User: The target is N-(5'-phosphoribosyl)anthranilate isomerase from Methanomicrobiales.

Target sequence: MRVKICGITRPADAVLAEEAGADAIGVVMCSDSVRSVSVERAEEIFDAPGPFLTRVCVSHTTLLEDVKIMLDLHPDVIQLSMPLTLPENLPARLIRVAVPGQPIPPNADALIVDGSSGRGLLYDAEYAASLVRNSPIPVILAGGLHPGNVEEAIRRVHPAGVDVATGVEDSPGIKNEQKVRDFIRNAKGVTDD

Starting minibinder: MEKPIKEIDPDSEEFEEVAKELVEKLQERGYRVDLPFMLEFMKAYPNLNEDEVFEPFEYLKNN

In silico complex, binder last:
């Protein structure tokens, strides 16, 4: 199981995520989020861990100029919530958000889906599972995940990966070491039986 | 109830007028949106009604 730790705001938390066995880290930029960081902070966060960790710039922006700012950091992946039209031959992989009841976004390398529908519950596991079965590209499960529910979520949805932010924090943007380690251990301990 | 966006011809004056109205409503809520973005948003999510655009926008801002 692939694991992304999102909303990293401190270089020490990027190193923690890597040491705990994360496959990717997400840094929120150009957004009205308490987890949103400056370009300079994003550089510090991306420079701290070693070369094998995937770096994801995440934004809720409605502006193409903000995407250009993120691309100047040379991330491995950009993740965009809004349906911005992007040029072909983007110098990064693209994650888009699947919206229930709407067409799958075009030209994405992976989809992210919120299994909680903003309710903080794992109610939309059936929608997420149906998306996984029908999607031609990998689907990442997010929304309301934490160490206590991630195993069940994986067994019900069978995603290509899982994404977590608040479920492994002490406070907004501050990761809890034990929760990060427990989340990753529980996610990667799931077997295909 | 407002009609679904997919029932509005994207090349019509009505489509642009709806987009302008939605831009104003989103800007009143503090969102940084413009007309070109809203036209693309409406094309991307044709199954929304005009009065439903806030829910998906709030959903996307939290993911």
């Amino acid at each position: 199981m692939r694991v992304k730790i999102c909303g990293i705001t401190r270089p020490a938390d990027a190193v923690l995520a890597e040491e705990a066995g994360a496959d990717a880290i997400g840094v929120v930029m150009c957004s009205d989020s308490v987890r949103s960081v400056s370009v300079e902070r994003a550089e510090e966060i991306f420079d701290a861990p070693g070369p094998f960790l995937t770096r994801v710039c995440v934004s809720h922006t409605t502006l193409l100029e903000d995407v250009k700012i993120m691309l100047d950091l040379h991330p491995d992946v950009i993740q965009l919530s809004m349906p911005l039209t992007l040029p072909e031959n983007l110098p990064a992989r693209l994650i888009r958000v699947a919206v229930p009841g709407q067409p799958i976004p075009p030209n994405a390398d992976a989809l992210i889906v919120d299994g909680s529908s903003g309710r903080g519950l794992l109610y939309d596991a059936e929608y997420a599972a149906s998306l996984v079965r029908n999607s031609p590209i990998p689907v990442i499960l997010a929304g309301g995940l934490h160490p206590g529910n991630v195993e069940e979520a994986i067994r019900r949805v069978h995603p290509a990966g899982v994404d977590v932010a608040t479920g492994v924090e002490d406070s907004p943007g501050i990761k809890n070491e034990q929760k990060v380690r427990d989340f990753i251990r529980n996610a990667k301990g799931v077997t295909d039986d | 109830m407002e009609k679904p966006i997919k029932e509005i011809d994207p090349d019509s004056e009505e489509f642009e007028e709806v987009a302008k109205e939605l831009v104003e409503k989103l800007q009143e809520r503090g969102y940084r949106v413009d007309l070109p973005f809203m036209l693309e948003f409406m094309k991307a999510y044709p199954n929304l009604n005009e009065d439903e655009v806030f829910e998906p926008f709030e959903y996307l801002k939290n993911n």

How does this design sit on the target?

Reply: Every structure and binding effect here is a computational prediction, with no experimental measurement behind it. The binder's second and third helices, and the loop between them, lie across a surface made mostly of target loops. Binder Phe37, Phe41, Phe57 and Leu60 gather around target Met82 and Pro83, while binder residues 45 to 48 follow target Val99 to Pro103. The binder's tail reaches target Asp114.

User: What does Glu21Lys do to the binder?

Reply: It is predicted to improve binding and gives the new working design. Neither residue makes lasting contact with the target from this spot in the first helix. Elsewhere, binder Phe57 and Lys61 settle against target Thr62, but the contacts do not clearly explain the gain.

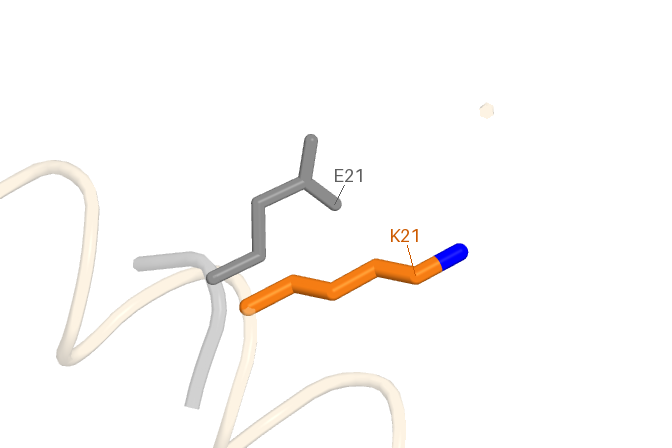
Glu21Lys, with the old side chain gray and the new one orange; target residues are blue in the close-ups, though none is near enough to appear here. Dashes in these pictures mark polar contacts in a single prediction; the discussion ignores those that don't recur across predictions.

User: What about Arg32Ala?

Reply: Predicted binding is unchanged, so the working design keeps arginine. This loop residue hydrogen-bonds to target Thr62 through its backbone, which alanine does equally well.

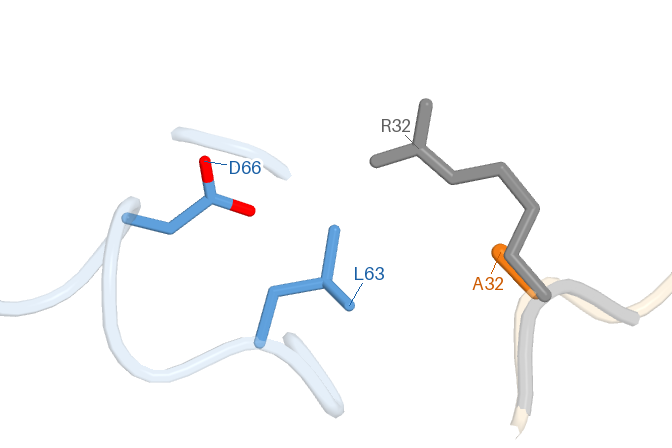
Arg32Ala, with target Leu63 and Asp66.

User: And Leu48Arg?

Reply: The design is predicted to bind more weakly. Leucine rests against target Gln102, whereas arginine only grazes it and Val99. The salt bridge from binder Lys61 to target Asp32 also disappears. A compact, nonpolar side chain probably fits this loop position better than a long, charged one.

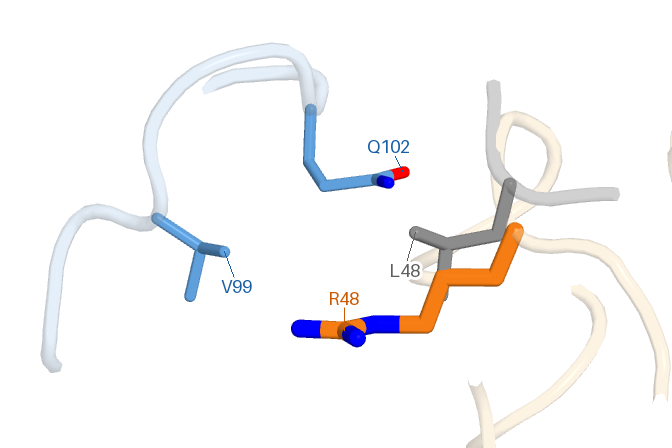
Leu48Arg, with target Val99 and Gln102.

User: How does Phe37Tyr + Asn63His fare?

Reply: Predicted affinity falls. In the second helix, Tyr37 hydrogen-bonds to the backbone of target Pro83 but gives up phenylalanine's contact with target Met82 and Leu84. At the tail, Asn63 only brushes target His60 in the working design, and histidine does little more. Lost nonpolar contact may be the cost, though the mutations cannot be judged separately.

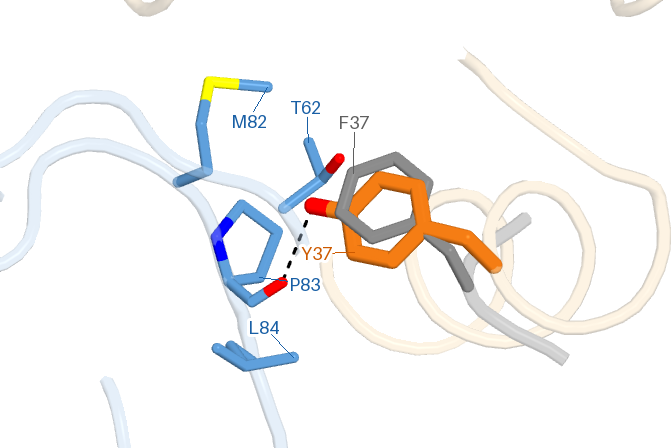
Phe37Tyr, with target Thr62, Met82, Pro83 and Leu84.

User: What happens with Asn47Lys?

Reply: It is predicted to impair binding. Asparagine ties the binder's loop to the target's, hydrogen-bonding to the backbone of target Gly101 and, through its own backbone, to target Gln102. Lysine merely skims these residues, suggesting that the short amide has the reach and geometry this site needs.

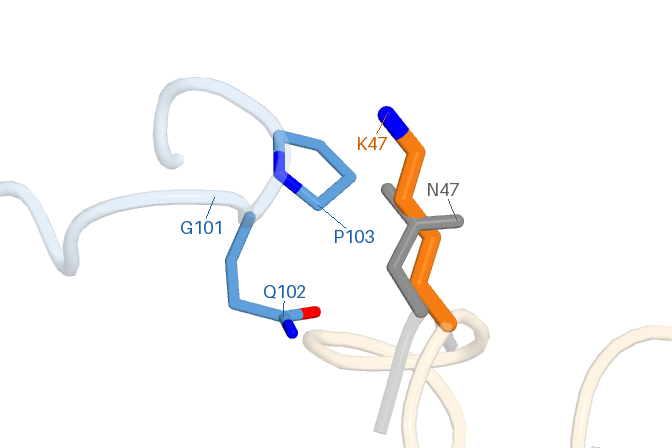
Asn47Lys, with target Gly101, Gln102 and Pro103.

User: What is the effect of Phe54Val + Asn63Phe?

Reply: Predicted binding is improved, and both mutations enter the working design. Position 54, in the third helix, stays clear of the target either way. Phe63 replaces asparagine's glancing contact by lying against target Val97, Ile112 and Asp114. Covering this partly hydrophobic strand surface is a plausible explanation, although Val54 could contribute indirectly.

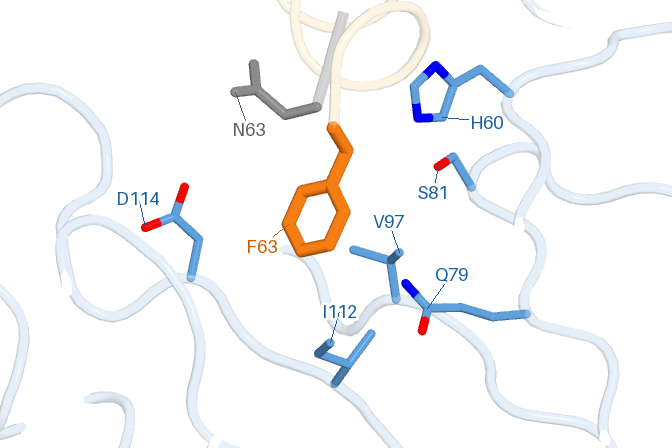
Asn63Phe, with nearby target residues including Val97, Ile112 and Asp114.

User: And Asn47Leu + Phe63His?

Reply: Predicted affinity falls sharply. Leu47 loses the hydrogen bonds to target Gly101 and Gln102, and the neighboring binder Leu48 lets go of Gln102. His63 hydrogen-bonds to target Asp114 but leaves target Val97 and Ile112. Separate parts of the interface are disturbed, and either mutation may bear some blame.

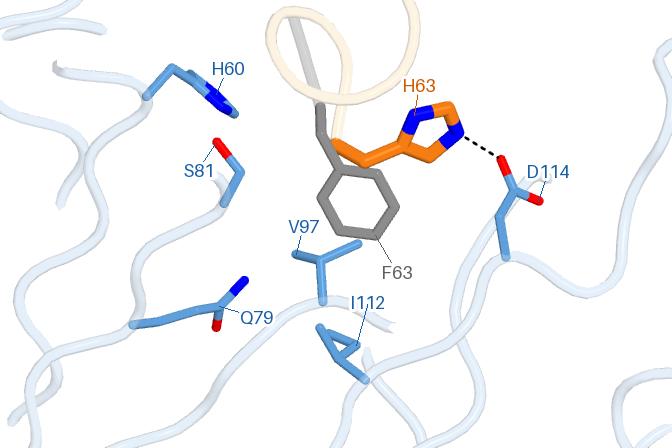
Phe63His, with nearby target residues including Val97, Ile112 and Asp114.

User: What does Pro56Leu do?

Reply: This design is predicted to bind more tightly and becomes the working design. Proline has no lasting target contact, while leucine reaches from the third helix to target Val99 and Leu122. The gain probably comes from joining these hydrophobic side chains, and replacing proline may also steady the helix.

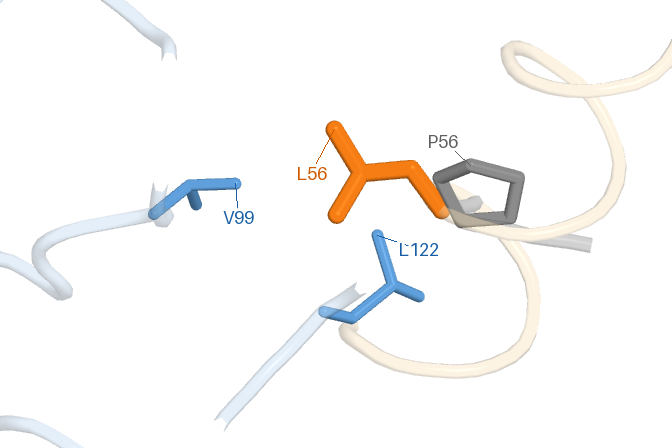
Pro56Leu, with target Val99 and Leu122.

User: What about Phe63His alone?

Reply: Predicted binding is reduced. Histidine leaves the patch formed by target Val97, Ile112 and Asp114 and only brushes target His60. With the mutation isolated, the inference is firmer that phenylalanine's larger, nonpolar ring suits this site better.

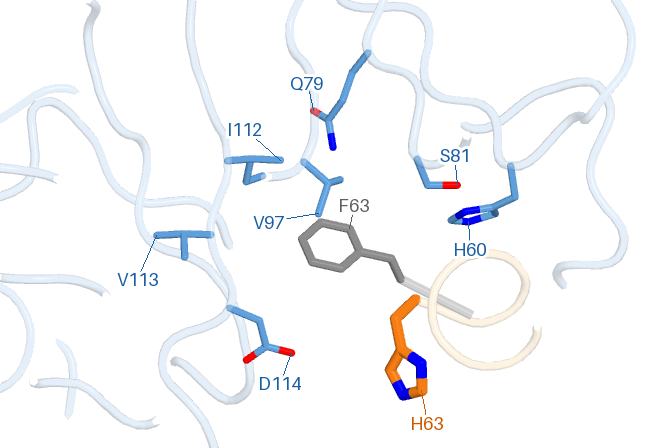
Phe63His, with nearby target residues including His60, Val97, Ile112 and Asp114.

User: How does Glu55Asp fare?

Reply: It is predicted to be harmless, with no gain, so glutamate stays. The shorter aspartate no longer reaches target Leu122 from the third helix, a contact that seems to count for little.

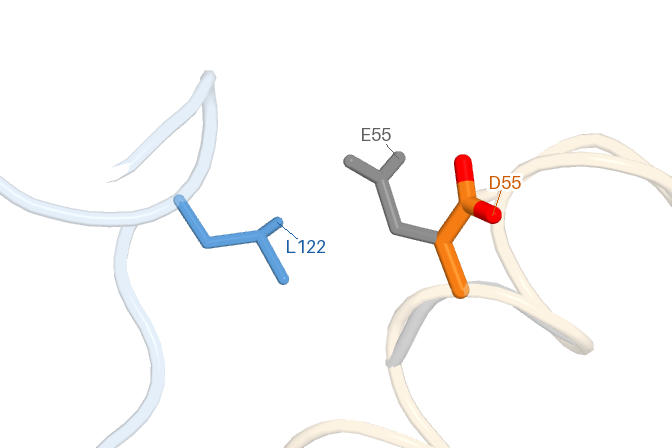
Glu55Asp, with target Leu122.

User: And Arg32Ile + Phe41Leu?

Reply: The pair is predicted to impair binding. Ile32 keeps the backbone hydrogen bond to target Thr62 and adds contact with target Leu63. In the second helix, Phe41 spans target Met82 and Pro83, but leucine reaches only Pro83. That loss may be responsible, though this design alone cannot show it.

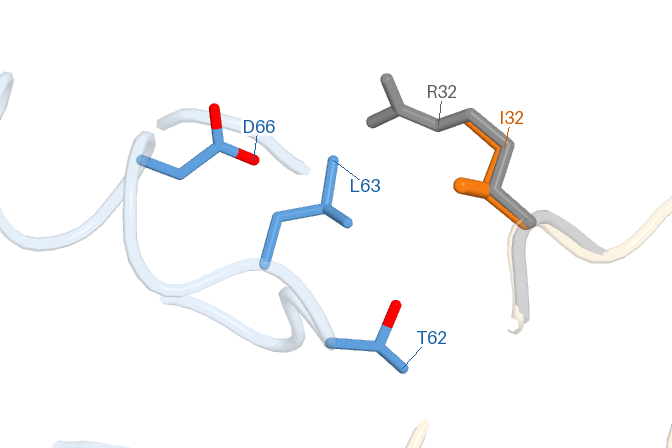
Arg32Ile, with target Thr62, Leu63 and Asp66.

User: What does Phe41Leu do by itself?

Reply: It is predicted to be harmful. Contact with target Met82 again disappears while that with Pro83 remains. Leucine is hydrophobic too, so the ring's size and shape probably matter. This mutation could account for the previous result without any harm from Ile32.

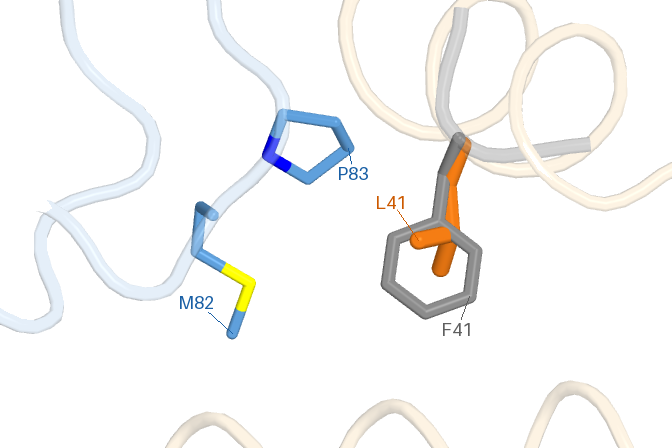
Phe41Leu, with target Met82 and Pro83.

User: What about Arg32Val + Leu56Tyr?

Reply: The design is predicted to bind far more weakly. Val32 retains the backbone bond to target Thr62 and touches target Leu63. Tyr56 keeps leucine's contact with target Val99 but loses Leu122, and binder Phe41 and Phe57 come off target Met82 and Thr62, respectively. The bulky tyrosine may unsettle the fit, but neither mutation is tested alone.

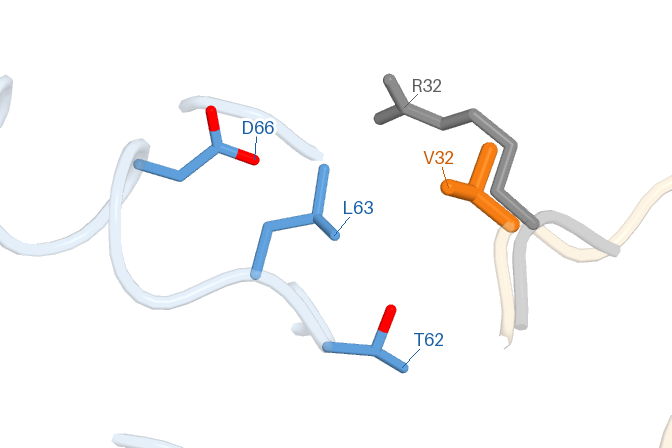
Arg32Val, with target Thr62, Leu63 and Asp66.

User: And Pro46Ile?

Reply: Predicted affinity falls. Proline sits against target Pro103, whereas isoleucine only grazes target Gln102. The rigid ring probably both supplies a close fit and holds the binder's loop in shape.

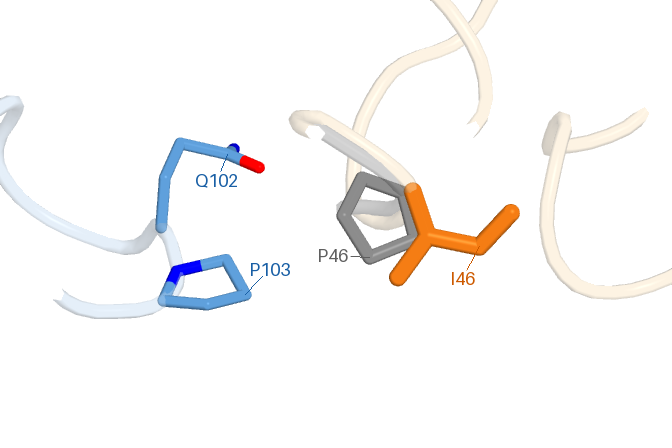
Pro46Ile, with target Gln102 and Pro103.

User: What happens with Tyr59Leu?

Reply: Predicted binding is essentially unchanged, and tyrosine stays. From the third helix, tyrosine hydrogen-bonds to target Asp114 and touches target Leu122. Leucine instead lies along target Arg119, Gly120, Leu121 and Leu122, which may make up for the lost bond.

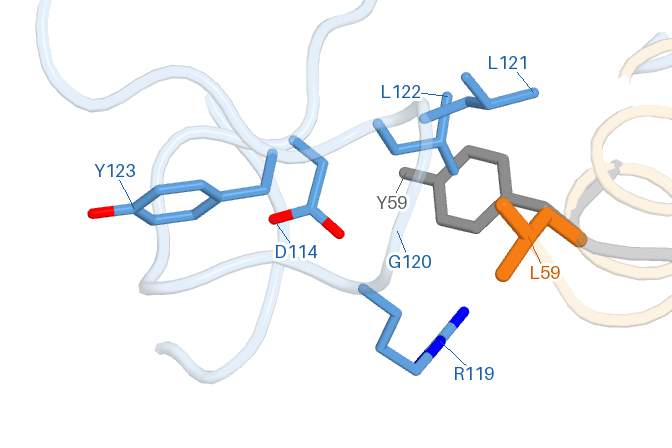
Tyr59Leu, with target Asp114 and the stretch from Arg119 to Tyr123.

User: How about Phe57Trp?

Reply: It is predicted to be harmless but no help, so the working design keeps phenylalanine. Either ring leans on target Thr62 and Met82. There appears to be room for tryptophan, but it reaches no new partner.

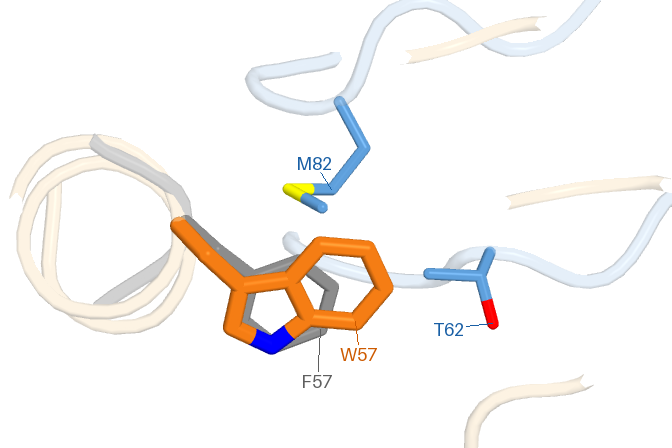
Phe57Trp, with target Thr62 and Met82.

User: What does Leu60Tyr + Lys61Met do?

Reply: Predicted binding is greatly reduced. Near the end of the third helix, Tyr60 touches more of the target than leucine does, adding Pro83 and Val99, but loses the backbone hydrogen bond to target Ser81. Met61 lacks lysine's bond to the backbone of target His60. The whole binder shifts, loosening its second helix from target Met82, Pro83 and Thr85. Crowding by tyrosine and the loss of lysine's bond are both possible causes.

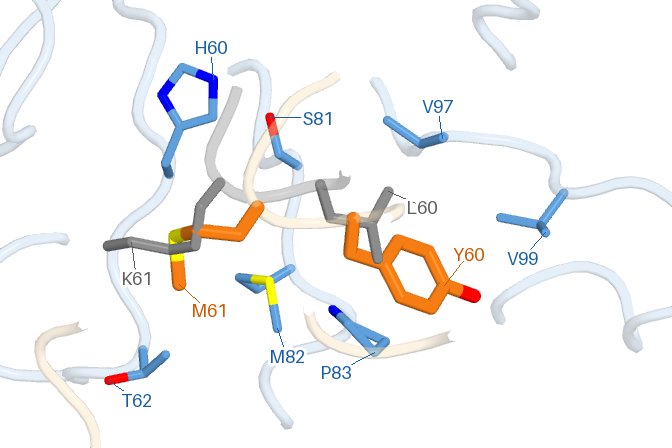
Leu60Tyr + Lys61Met, with nearby target residues including His60, Ser81, Met82 and Val97.

User: And Phe41Asn + Phe57Trp?

Reply: The pair is predicted to be very harmful. Trp57 preserves the contacts with target Thr62 and Met82, but Asn41 loses Met82 and keeps only target Pro83. Since Phe57Trp alone is tolerated, the likely cause is the small, polar asparagine facing a hydrophobic surface.

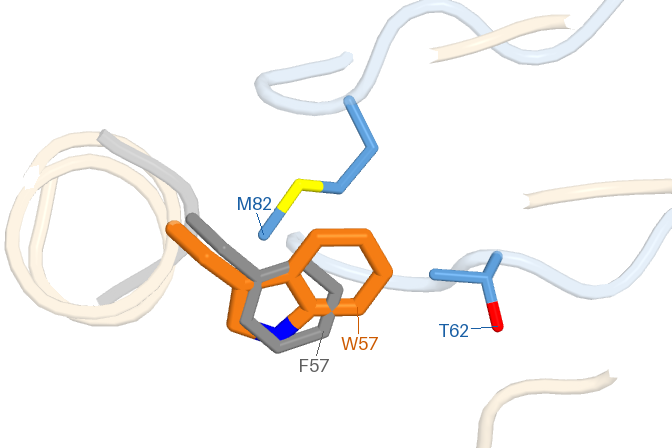
Phe57Trp, with target Thr62 and Met82.

User: Which design is best overall?

Reply: The one carrying Glu21Lys + Phe54Val + Pro56Leu + Asn63Phe. It is predicted to bind much more tightly than the starting design, and its interface is modelled with confidence.

Final sequence: MEKPIKEIDPDSEEFEEVAKKLVEKLQERGYRVDLPFMLEFMKAYPNLNEDEVVELFEYLKNF

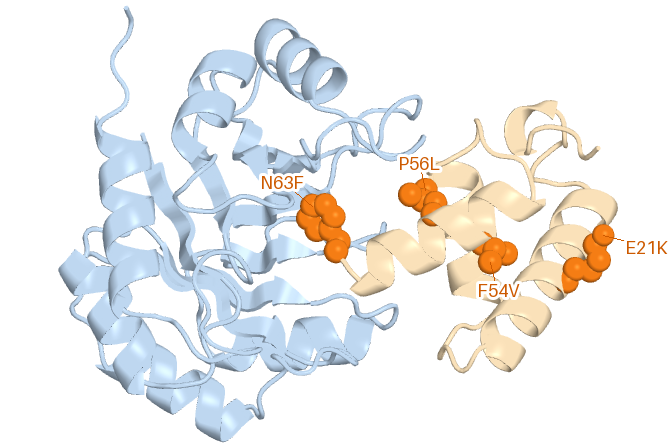
The final complex, with the target pale blue, the binder pale orange and the side chains that differ from the start as orange spheres.

User: What does this target want from a binder?

Reply: The predictions favor well-fitted hydrophobic side chains around target Met82 and Pro83: phenylalanine at binder position 41 and an aromatic ring at 57, alongside Phe37 and Leu60, whose replacements are tested only in pairs. They also favor Leu56 against target Val99 and Leu122, and Phe63 against target Val97 and Ile112. Along target Gly101 to Pro103, the binder's loop does best with rigid Pro46, hydrogen-bonding Asn47 and nonpolar Leu48. Binder Lys21 is favored for unclear reasons, while positions 32, 55 and 59 each tolerate an alternative.

The changes to avoid, on these predictions, are smaller or polar residues at binder position 41, histidine at 63, long charged side chains at 47 or 48, and isoleucine in place of Pro46. Tyrosine at 37, 56 or 60 calls for caution, since each appears only in a paired design predicted to bind more weakly.